Sequential edits to a minibinder against a metallo-beta-lactamase domain protein

The target is a metallo-beta-lactamase domain-containing protein from Bacteria, and the sequence used here may be only one domain of it. The binder is a minibinder of 80 residues. Every structure and every outcome described here is computed; none has been measured.

Target sequence: MEGHDLVIIDAGHTDTAVSTCLYVPSAGLLVGGDVVYNGIHVYLGETDLRTRRDWIETLDRIESLSPTAVVAGHKKPDNQDAPGIIAETRQYLRDFDELNRSTSTAHELYEAMLARHPDRANPGSLWEASNAVKKQP

Starting binder sequence: GAEEYEDEDGNLWYYYPDKELWAIVYKDGRIQLWLPERGYSQWLPPGTDVEKYLEENYEVLKTFFARNPPKEKRLRRIER

This is the structural model for those sequences.
Amino acid sequence: MEGHDLVIIDAGHTDTAVSTCLYVPSAGLLVGGDVVYNGIHVYLGETDLRTRRDWIETLDRIESLSPTAVVAGHKKPDNQDAPGIIAETRQYLRDFDELNRSTSTAHELYEAMLARHPDRANPGSLWEASNAVKKQP
Amino acid sequence: GAEEYEDEDGNLWYYYPDKELWAIVYKDGRIQLWLPERGYSQWLPPGTDVEKYLEENYEVLKTFFARNPPKEKRLRRIER
Repeated sequence: MEGHDLVIIDAGHTDTAVSTCLYVPSAGLLVGGDVVYNGIHVYLGETDLRTRRDWIETLDRIESLSPTAVVAGHKKPDNQDAPGIIAETRQYLRDFDELNRSTSTAHELYEAMLARHPDRANPGSLWEASNAVKKQP
Repeated sequence: GAEEYEDEDGNLWYYYPDKELWAIVYKDGRIQLWLPERGYSQWLPPGTDVEKYLEENYEVLKTFFARNPPKEKRLRRIER
């Protein structure tokens, strides 16, 4: 069963306009690039409701591959390459959409997300995303 | 240790040579980090302790590229 099979997955728009994953079936390894974040506040400043929904669908699709290891392009040093980061990234996106609906200002959204995700690194990404989304029509 | 500069608008620019990184403190209280070698910048919440932020997050910042560079300014070194 060991081979050199590589599966290139077009991930569409995630934190940027074009993202790609690499899946190595023989190793159960997903190289997630920008599609998954590991312990870091997700950069959402270039996203909207539609692209975040599409991102969640991509996360569902790669989770269905049942990888045993997932390597994120943005990773907190010393974190494990755990497959659970797919679900963690999805929940972050859902929390952002939920809290954006229930808050009025960027500062309120920022603080609410920090309270939900206190251990993620680089909260400046969240600050930028919170300001960007509150300026959208 | 940062090297300190002031721009033509009175904003303060702090350069951290060991990180090749700028922190720009604007007169209105905004704070921006800029990593010119990576072409990357990031706004921080007002009141952020920049040195503590760098201590905790610099290794993550090094993984980002090409986003939101600051506007070009003329700088003058602040003598100590």

In the starting model, the binder meets the target mainly through strand 5, the loop that follows it, helix 1 and the loop after that helix. On strand 5, Q42 hydrogen-bonds to the target's N122 and rests against its G124, while the backbone of W43 hydrogen-bonds to the target's E128 and its side chain lies against the same residue. In the next loop, P45 sits against the target's Y110 and W127, and P46 also meets W127. On helix 1, Y53 hydrogen-bonds to N122 and to the backbone of G124 and covers P123, N57 hydrogen-bonds to the backbone of N122, V60 lies against I40 and N122, and T63 hydrogen-bonds to H74. Beyond the helix, F64 rests on H74, and R67 contacts Y43 and forms a salt bridge with E128. Each design below is compared with the template, the best design up to that point.

The first design carries one edit, F to P at position 65, in the loop after helix 1. It scores above the starting design and becomes the template. The phenylalanine has no lasting contact with the target, and the proline only grazes the target's T16. So slight a contact hardly explains the gain; proline's rigidity may help to hold the loop, though the contacts cannot show this.

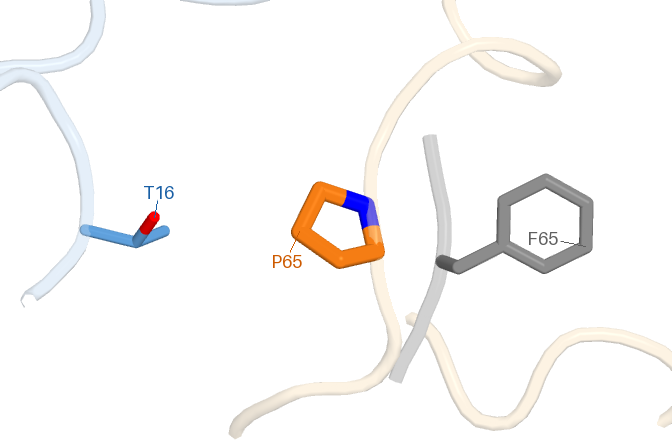
Close-up of F65P, with the old side chain in gray, the new one in orange and the target's T16 in blue. Only one of the repeated predictions is pictured each time, with dashes for its possible hydrogen bonds; the description keeps to bonds found in a majority of the models.

The next design combines L to T at position 61, on helix 1, with F to A at position 64, in the loop just after it. It scores below the template, which stays in place. Residue 61 touches the target's N122 only lightly before and after. At 64, the phenylalanine rests on the target's Y37 and H74, whereas the alanine makes only slight contact with H74 and N122, and the hydrogen bond from the binder's T63 to H74 disappears. The smaller side chain at 64 probably leaves less contact, but the two edits are not separated.

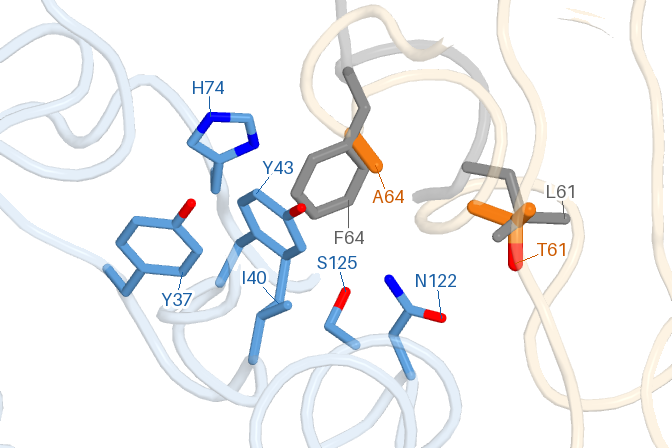
Close-up of L61T and F64A, with the target's Y37, I40, Y43, H74, N122 and S125.

Another pair follows: P to E at position 45, in the loop after strand 5, and E to L at position 59, on helix 1. This design is predicted to destabilize the complex severely, and the template is kept. The original P45 sits against the target's Y110 and W127, while E59 only skims P77. With the edits, the model no longer places the binder reliably, so there are no new contacts to read. A negative charge beside two aromatic residues is a plausible cause, although the edit at 59 may share in the loss.

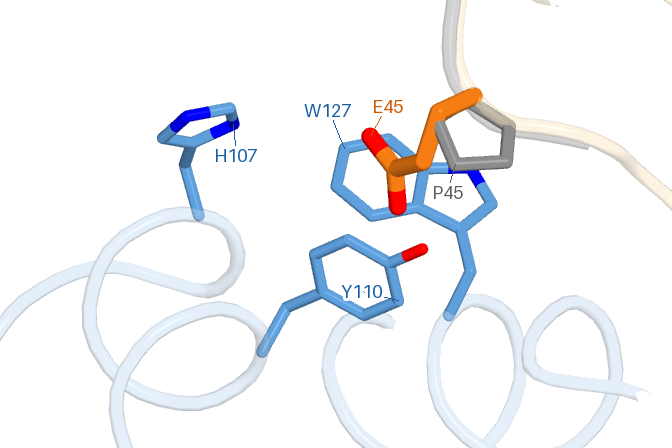
Close-up of P45E, laid onto the earlier design's pose, with the target's H107, Y110 and W127.

Position 64 is edited again, this time alone, from F to E. The modelled interface improves, and the glutamate is carried forward. The phenylalanine's contacts with the target's Y37 and H74 give way to a hydrogen bond from E64 to H74. The T63 hydrogen bond to H74 is lost here too, so its loss does not by itself spoil a design. A polar, charged side chain probably suits the histidine better than a greasy ring does.

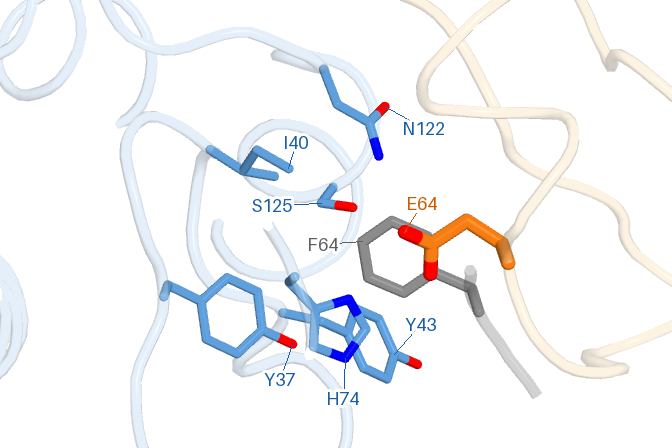
Close-up of F64E, with the target's Y37, I40, Y43, H74, N122 and S125.

Two edits away from the modelled contacts come next: K to Y at position 19, in a loop, and R to Q at position 30, on strand 4. Together they are predicted to be helpful, and both enter the template. Neither position holds a lasting contact with the target before or after, so the contacts give no reason for the gain, nor do they show which edit matters.

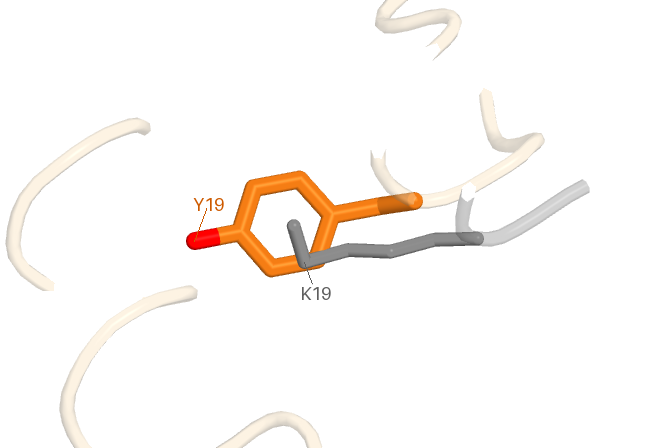
Close-up of K19Y, where no target residue is close enough to be drawn.

On strand 5, Q becomes E at position 42. The design scores below the template and is set aside. The glutamate still rests against the target's G124 but loses the hydrogen bond that Q42 makes to N122. Nearby, the backbone hydrogen bond from L44 to W127 and the contact between P46 and W127 also go, while E64 gains a hydrogen bond to H74. The two side chains are close in size, so the added negative charge is the likelier problem.

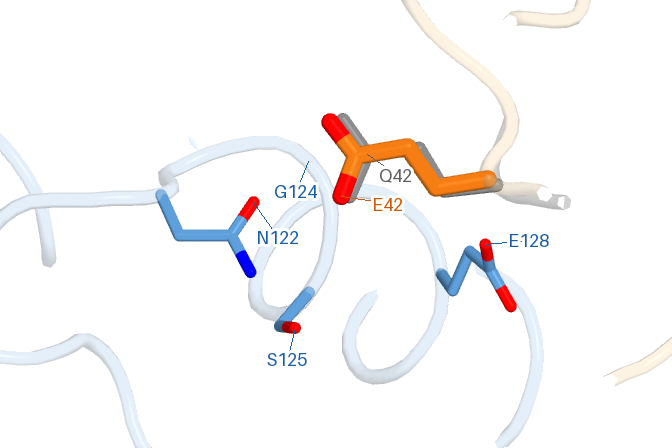
Close-up of Q42E, with the target's N122, G124, S125 and E128.

L to I at position 44, also on strand 5, is predicted to be harmless: the design scores about level with the template, which is left unchanged. The backbone hydrogen bond from residue 44 to the target's W127 is replaced by a light touch on G124 and W127, and E64 again bonds to H74. Both side chains are greasy and of similar size, which may be why the swap matters so little.

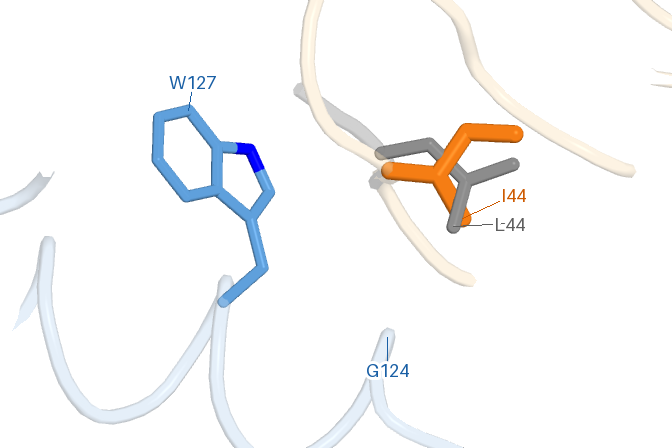
Close-up of L44I, with the target's G124 and W127.

The following design joins P to Y at position 45 with Y to F at position 53, on helix 1. It scores far below the template and is not kept. The tyrosine at 45 still meets the target's Y110 and W127 and adds both a hydrogen bond and close contact to H107. The phenylalanine at 53 keeps its contact with P123 but loses the hydrogen bonds to N122 and to the backbone of G124. Since Y to F removes only a hydroxyl, those lost bonds may account for much of the harm, but the change at 45 cannot be cleared.

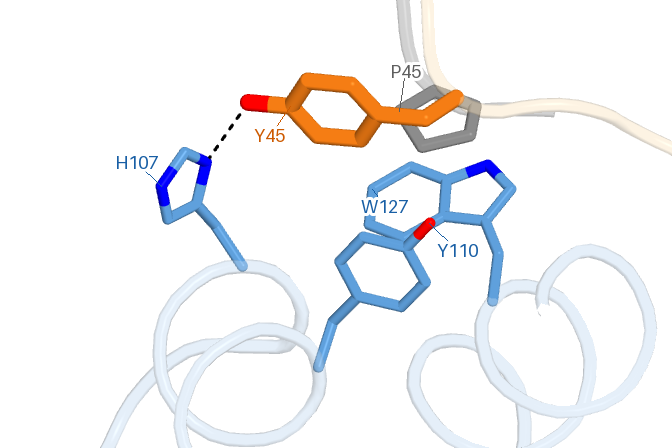
Close-up of P45Y, with the target's H107, Y110 and W127.

Position 44 is now edited from L to R. The modelled interface deteriorates badly, and the template stays. The leucine's backbone hydrogen bond to the target's W127 has no counterpart to compare, because the binder's placement in the new model cannot be trusted. A long, positively charged side chain probably does not fit where leucine and isoleucine are both accepted.

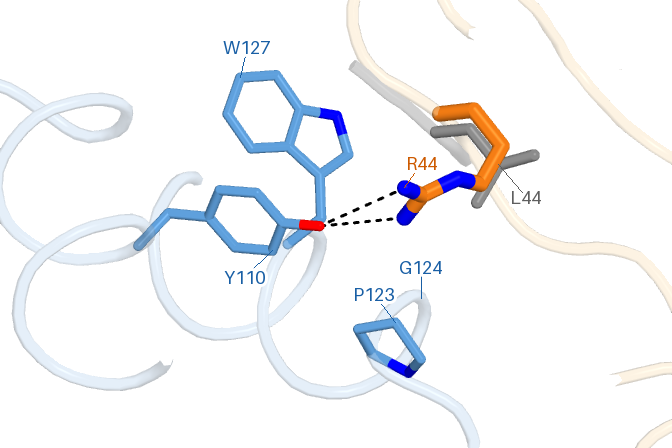
Close-up of L44R, with the target's Y110, P123, G124 and W127.

On helix 1, V becomes S at position 60. This design is predicted to destabilize the complex, and valine is retained. V60 lies against the target's I40; the serine makes only faint contact with I40, A121 and N122. The contacts of L44 and P46 with W127 vanish as well, though E64 gains its bond to H74. A smaller, polar side chain probably offers less to a greasy isoleucine.

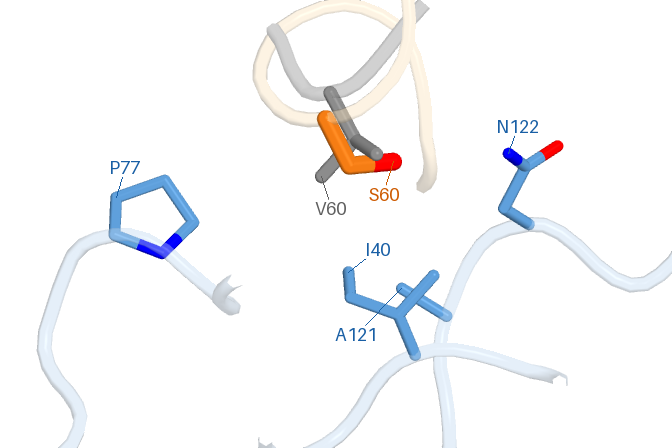
Close-up of V60S, with the target's I40, P77, A121 and N122.

One position along, L becomes A at position 61. The design scores below the template and goes no further. Both side chains touch the target's N122 only lightly, so the direct contact does not explain the result. Elsewhere, Q30 gains a hydrogen bond to W127, L44 loses its backbone bond to W127, and the salt bridge of R67 moves from E128 to E46. Leucine's bulk may matter within the binder itself, which these contacts would not reveal.

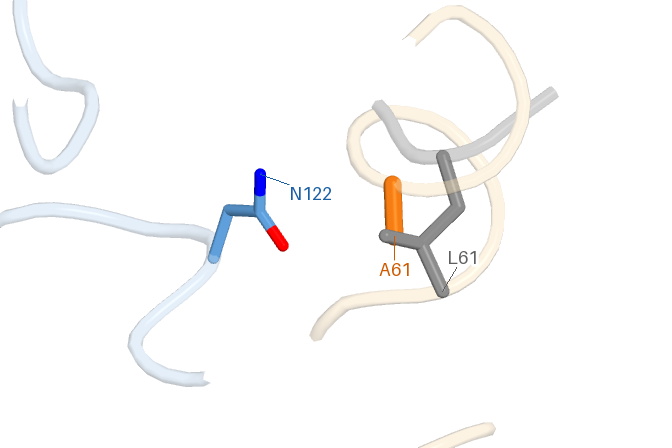
Close-up of L61A, with the target's N122.

Two aromatic swaps are then made together: W to Y at position 22, on strand 3, and W to F at position 43, on strand 5. The modelled interface improves, and both edits join the template. Residue 22 has no lasting contact with the target in either form. At 43, the backbone hydrogen bond to the target's E128 remains, while the side chain's contact with E128 is lost, as are the contacts of L44 and P46 with W127. The listed contacts thus shrink while the prediction rises, and they do not explain why.

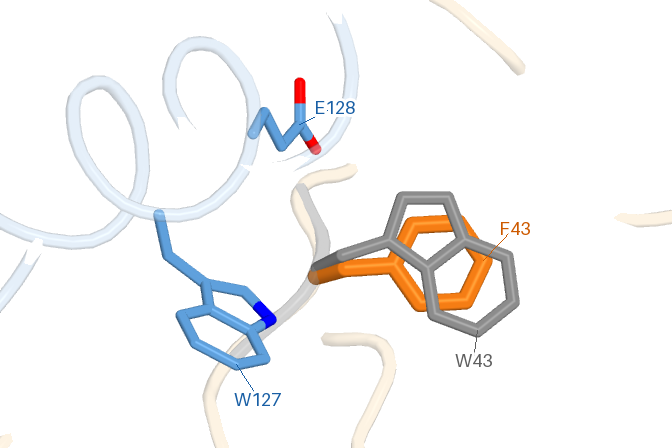
Close-up of W43F, with the target's W127 and E128.

The template now shows hydrogen bonds from Q30 to the target's W127 and from E64 to H74. The next design changes both residues, Q to M at position 30 and E to F at position 64. It is predicted to be harmful, and the template stands. Each hydrogen bond is exchanged for surface contact with the same target residue, and V60 also comes to rest on N122. Losing two polar partners is a reasonable explanation, but the edits are not told apart.

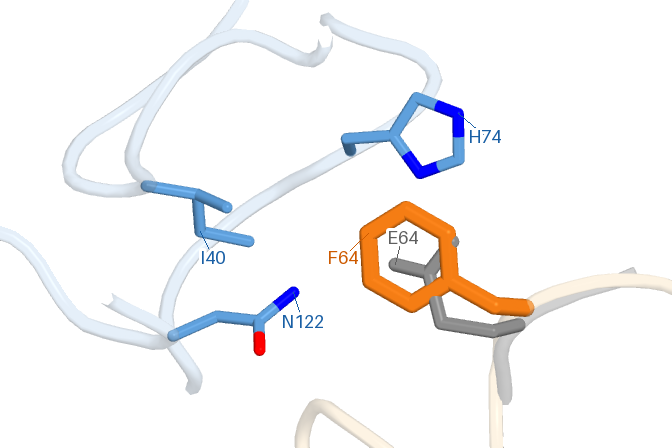
Close-up of E64F, with the target's I40, H74 and N122.

F to W at position 43 and E to F at position 64 together restore the starting residues at both places. The design scores below the template, so neither is taken up. The tryptophan keeps the backbone hydrogen bond to the target's E128 and regains side-chain contact with it, P46 again meets W127, and V60 reaches N122. F64 rests on H74 without the hydrogen bond. That lost bond may outweigh the added contacts, though either edit could be responsible.

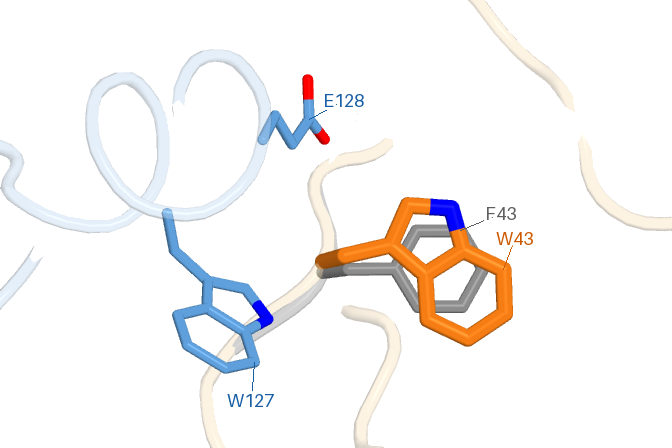
Close-up of F43W, with the target's W127 and E128.

P to A at position 45 is paired with E to I at position 64. The modelled interface deteriorates, and the pair is dropped. The alanine still meets the target's Y110 and W127, whereas the isoleucine has only slight contact with H74 and N122 in place of the hydrogen bond. Q42 gains a bond to S125, F43 lies against E128, and P46 against W127. The greasy side chain at 64 is the more visible loss, yet the alanine may contribute.

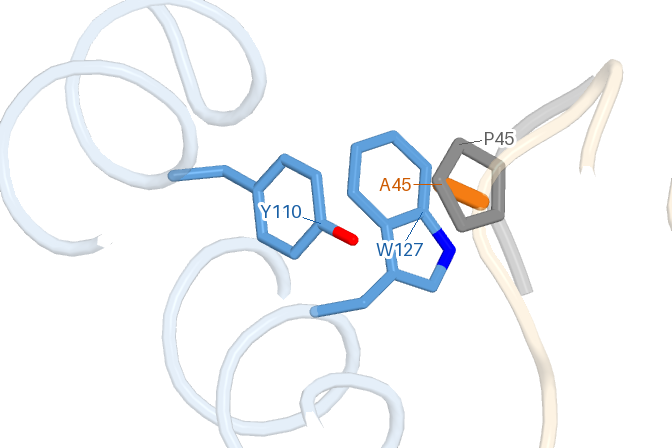
Close-up of P45A, with the target's Y110 and W127.

The next pair is F to Y at position 43 and V to A at position 60. It scores below the template and is left behind. The tyrosine keeps the backbone hydrogen bond to the target's E128 and adds side-chain contact with it. The alanine, however, only lightly meets I40, A121 and N122, although L61 now rests on N122. Reduced greasy surface at 60 is a likely factor, with the tyrosine's share unknown.

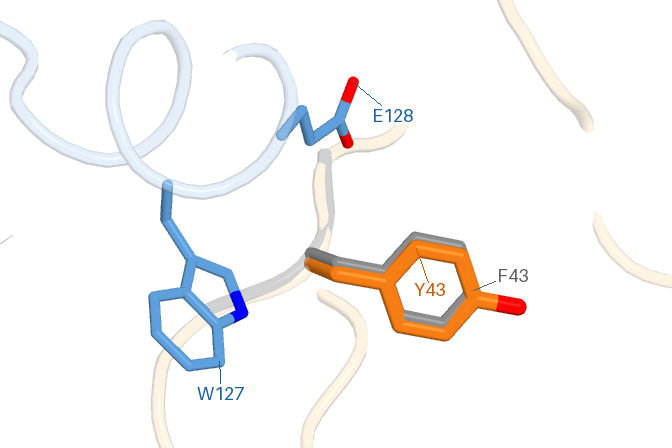
Close-up of F43Y, with the target's W127 and E128.

L to F at position 61 comes with N to D at position 68, in the loop after helix 1. The design is predicted to destabilize the complex strongly, and the template is unchanged. Residue 61 still makes only light contact with the target's N122. N68 lightly touches Y43 and E128, and the aspartate loses both, while P46 gains contact with W127. Placing a negative charge near E128 may be unfavorable, but the larger ring at 61 could equally be at fault.

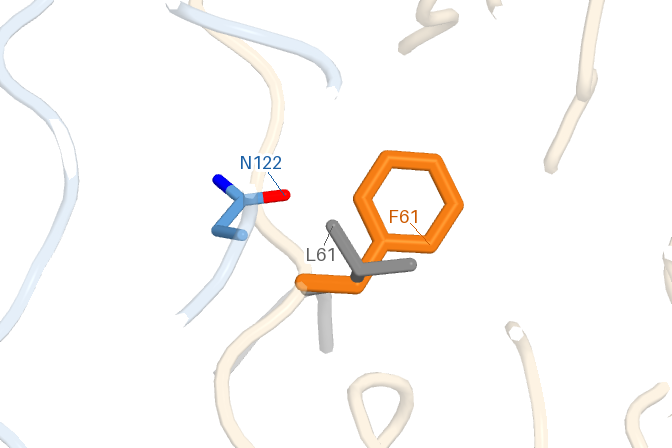
Close-up of L61F, with the target's N122.

The last design replaces two charged residues of the loop after helix 1, E to L at position 64 and R to L at position 67. It scores far below the template and is rejected. L64 has only light contact with the target's H74, N122 and S125 in place of the hydrogen bond to H74. L67 leaves Y43, loses the salt bridge with E128 and lies against E46 instead, while P46 gains contact with W127. Losing both charged contacts probably explains the fall, without showing how much each contributes.

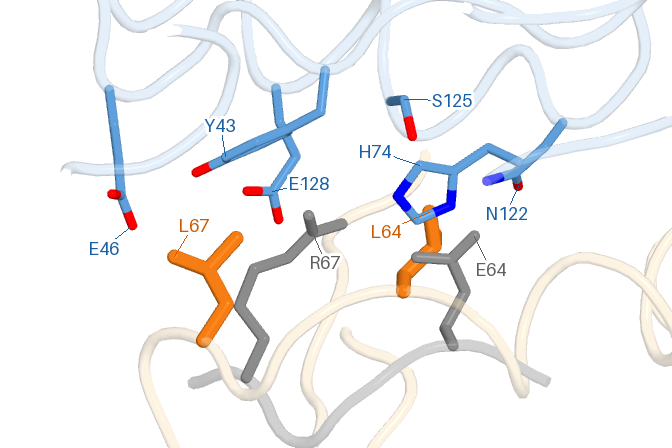
Close-up of E64L and R67L, with the target's Y43, E46, H74, N122, S125 and E128.

The best design overall is therefore the one that added W22Y and W43F to the earlier F65P, F64E, K19Y and R30Q. It is predicted to be far better than the starting design, and its modelled interface is confident.

Final binder sequence: GAEEYEDEDGNLWYYYPDYELYAIVYKDGQIQLWLPERGYSQFLPPGTDVEKYLEENYEVLKTEPARNPPKEKRLRRIER

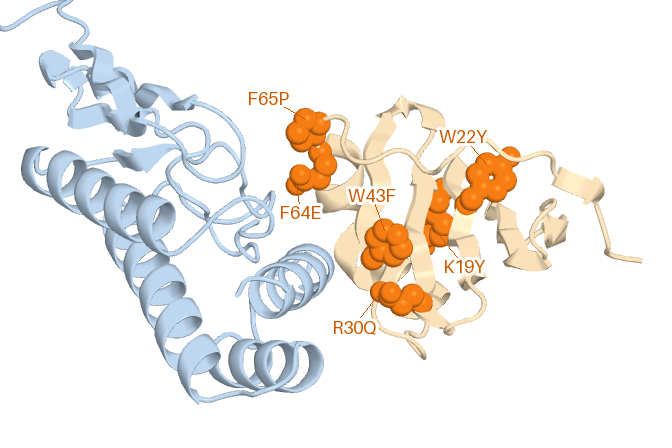
The whole final complex, with the target in pale blue, the binder in pale orange and the side chains that differ from the start as orange spheres.

Taken together, the predictions favor a binder that pairs polar side chains with the target's N122, H74 and E128 and sets compact, greasy ones against its I40, Y110 and W127. At position 42, a neutral glutamine is favored over glutamate. Position 44 accepts leucine or isoleucine but not arginine, and at 60 valine is favored over serine and probably over alanine. At 64, glutamate is the choice: it improves the template when tested alone, and every later design that replaces it with a greasy residue scores lower, though always with a second edit. Proline at 45 is the safest choice, since glutamate, tyrosine and alanine all appear in weaker designs, again never alone. Tyrosine at 53 and arginine at 67 are best kept for their hydrogen bonds and salt bridge, with the same caution, and N57, which is never varied, holds the backbone of N122.

Other preferences are less well explained. Leucine at 61 is favored although it hardly meets the target, and proline at 65 helps for reasons the contacts do not show. Phenylalanine at 43 belongs to the best design, but it was never tested apart from other edits, and the benefit of the changes at 19, 22 and 30 is likewise shared within pairs. What to avoid is clearer: charge at 44, added negative charge at 42 and probably at 45, shrinking the side chain at 60, and giving up the polar contacts to H74 and E128 for greasy ones. More contact is not a reliable guide by itself, since some designs gain contacts and still score lower.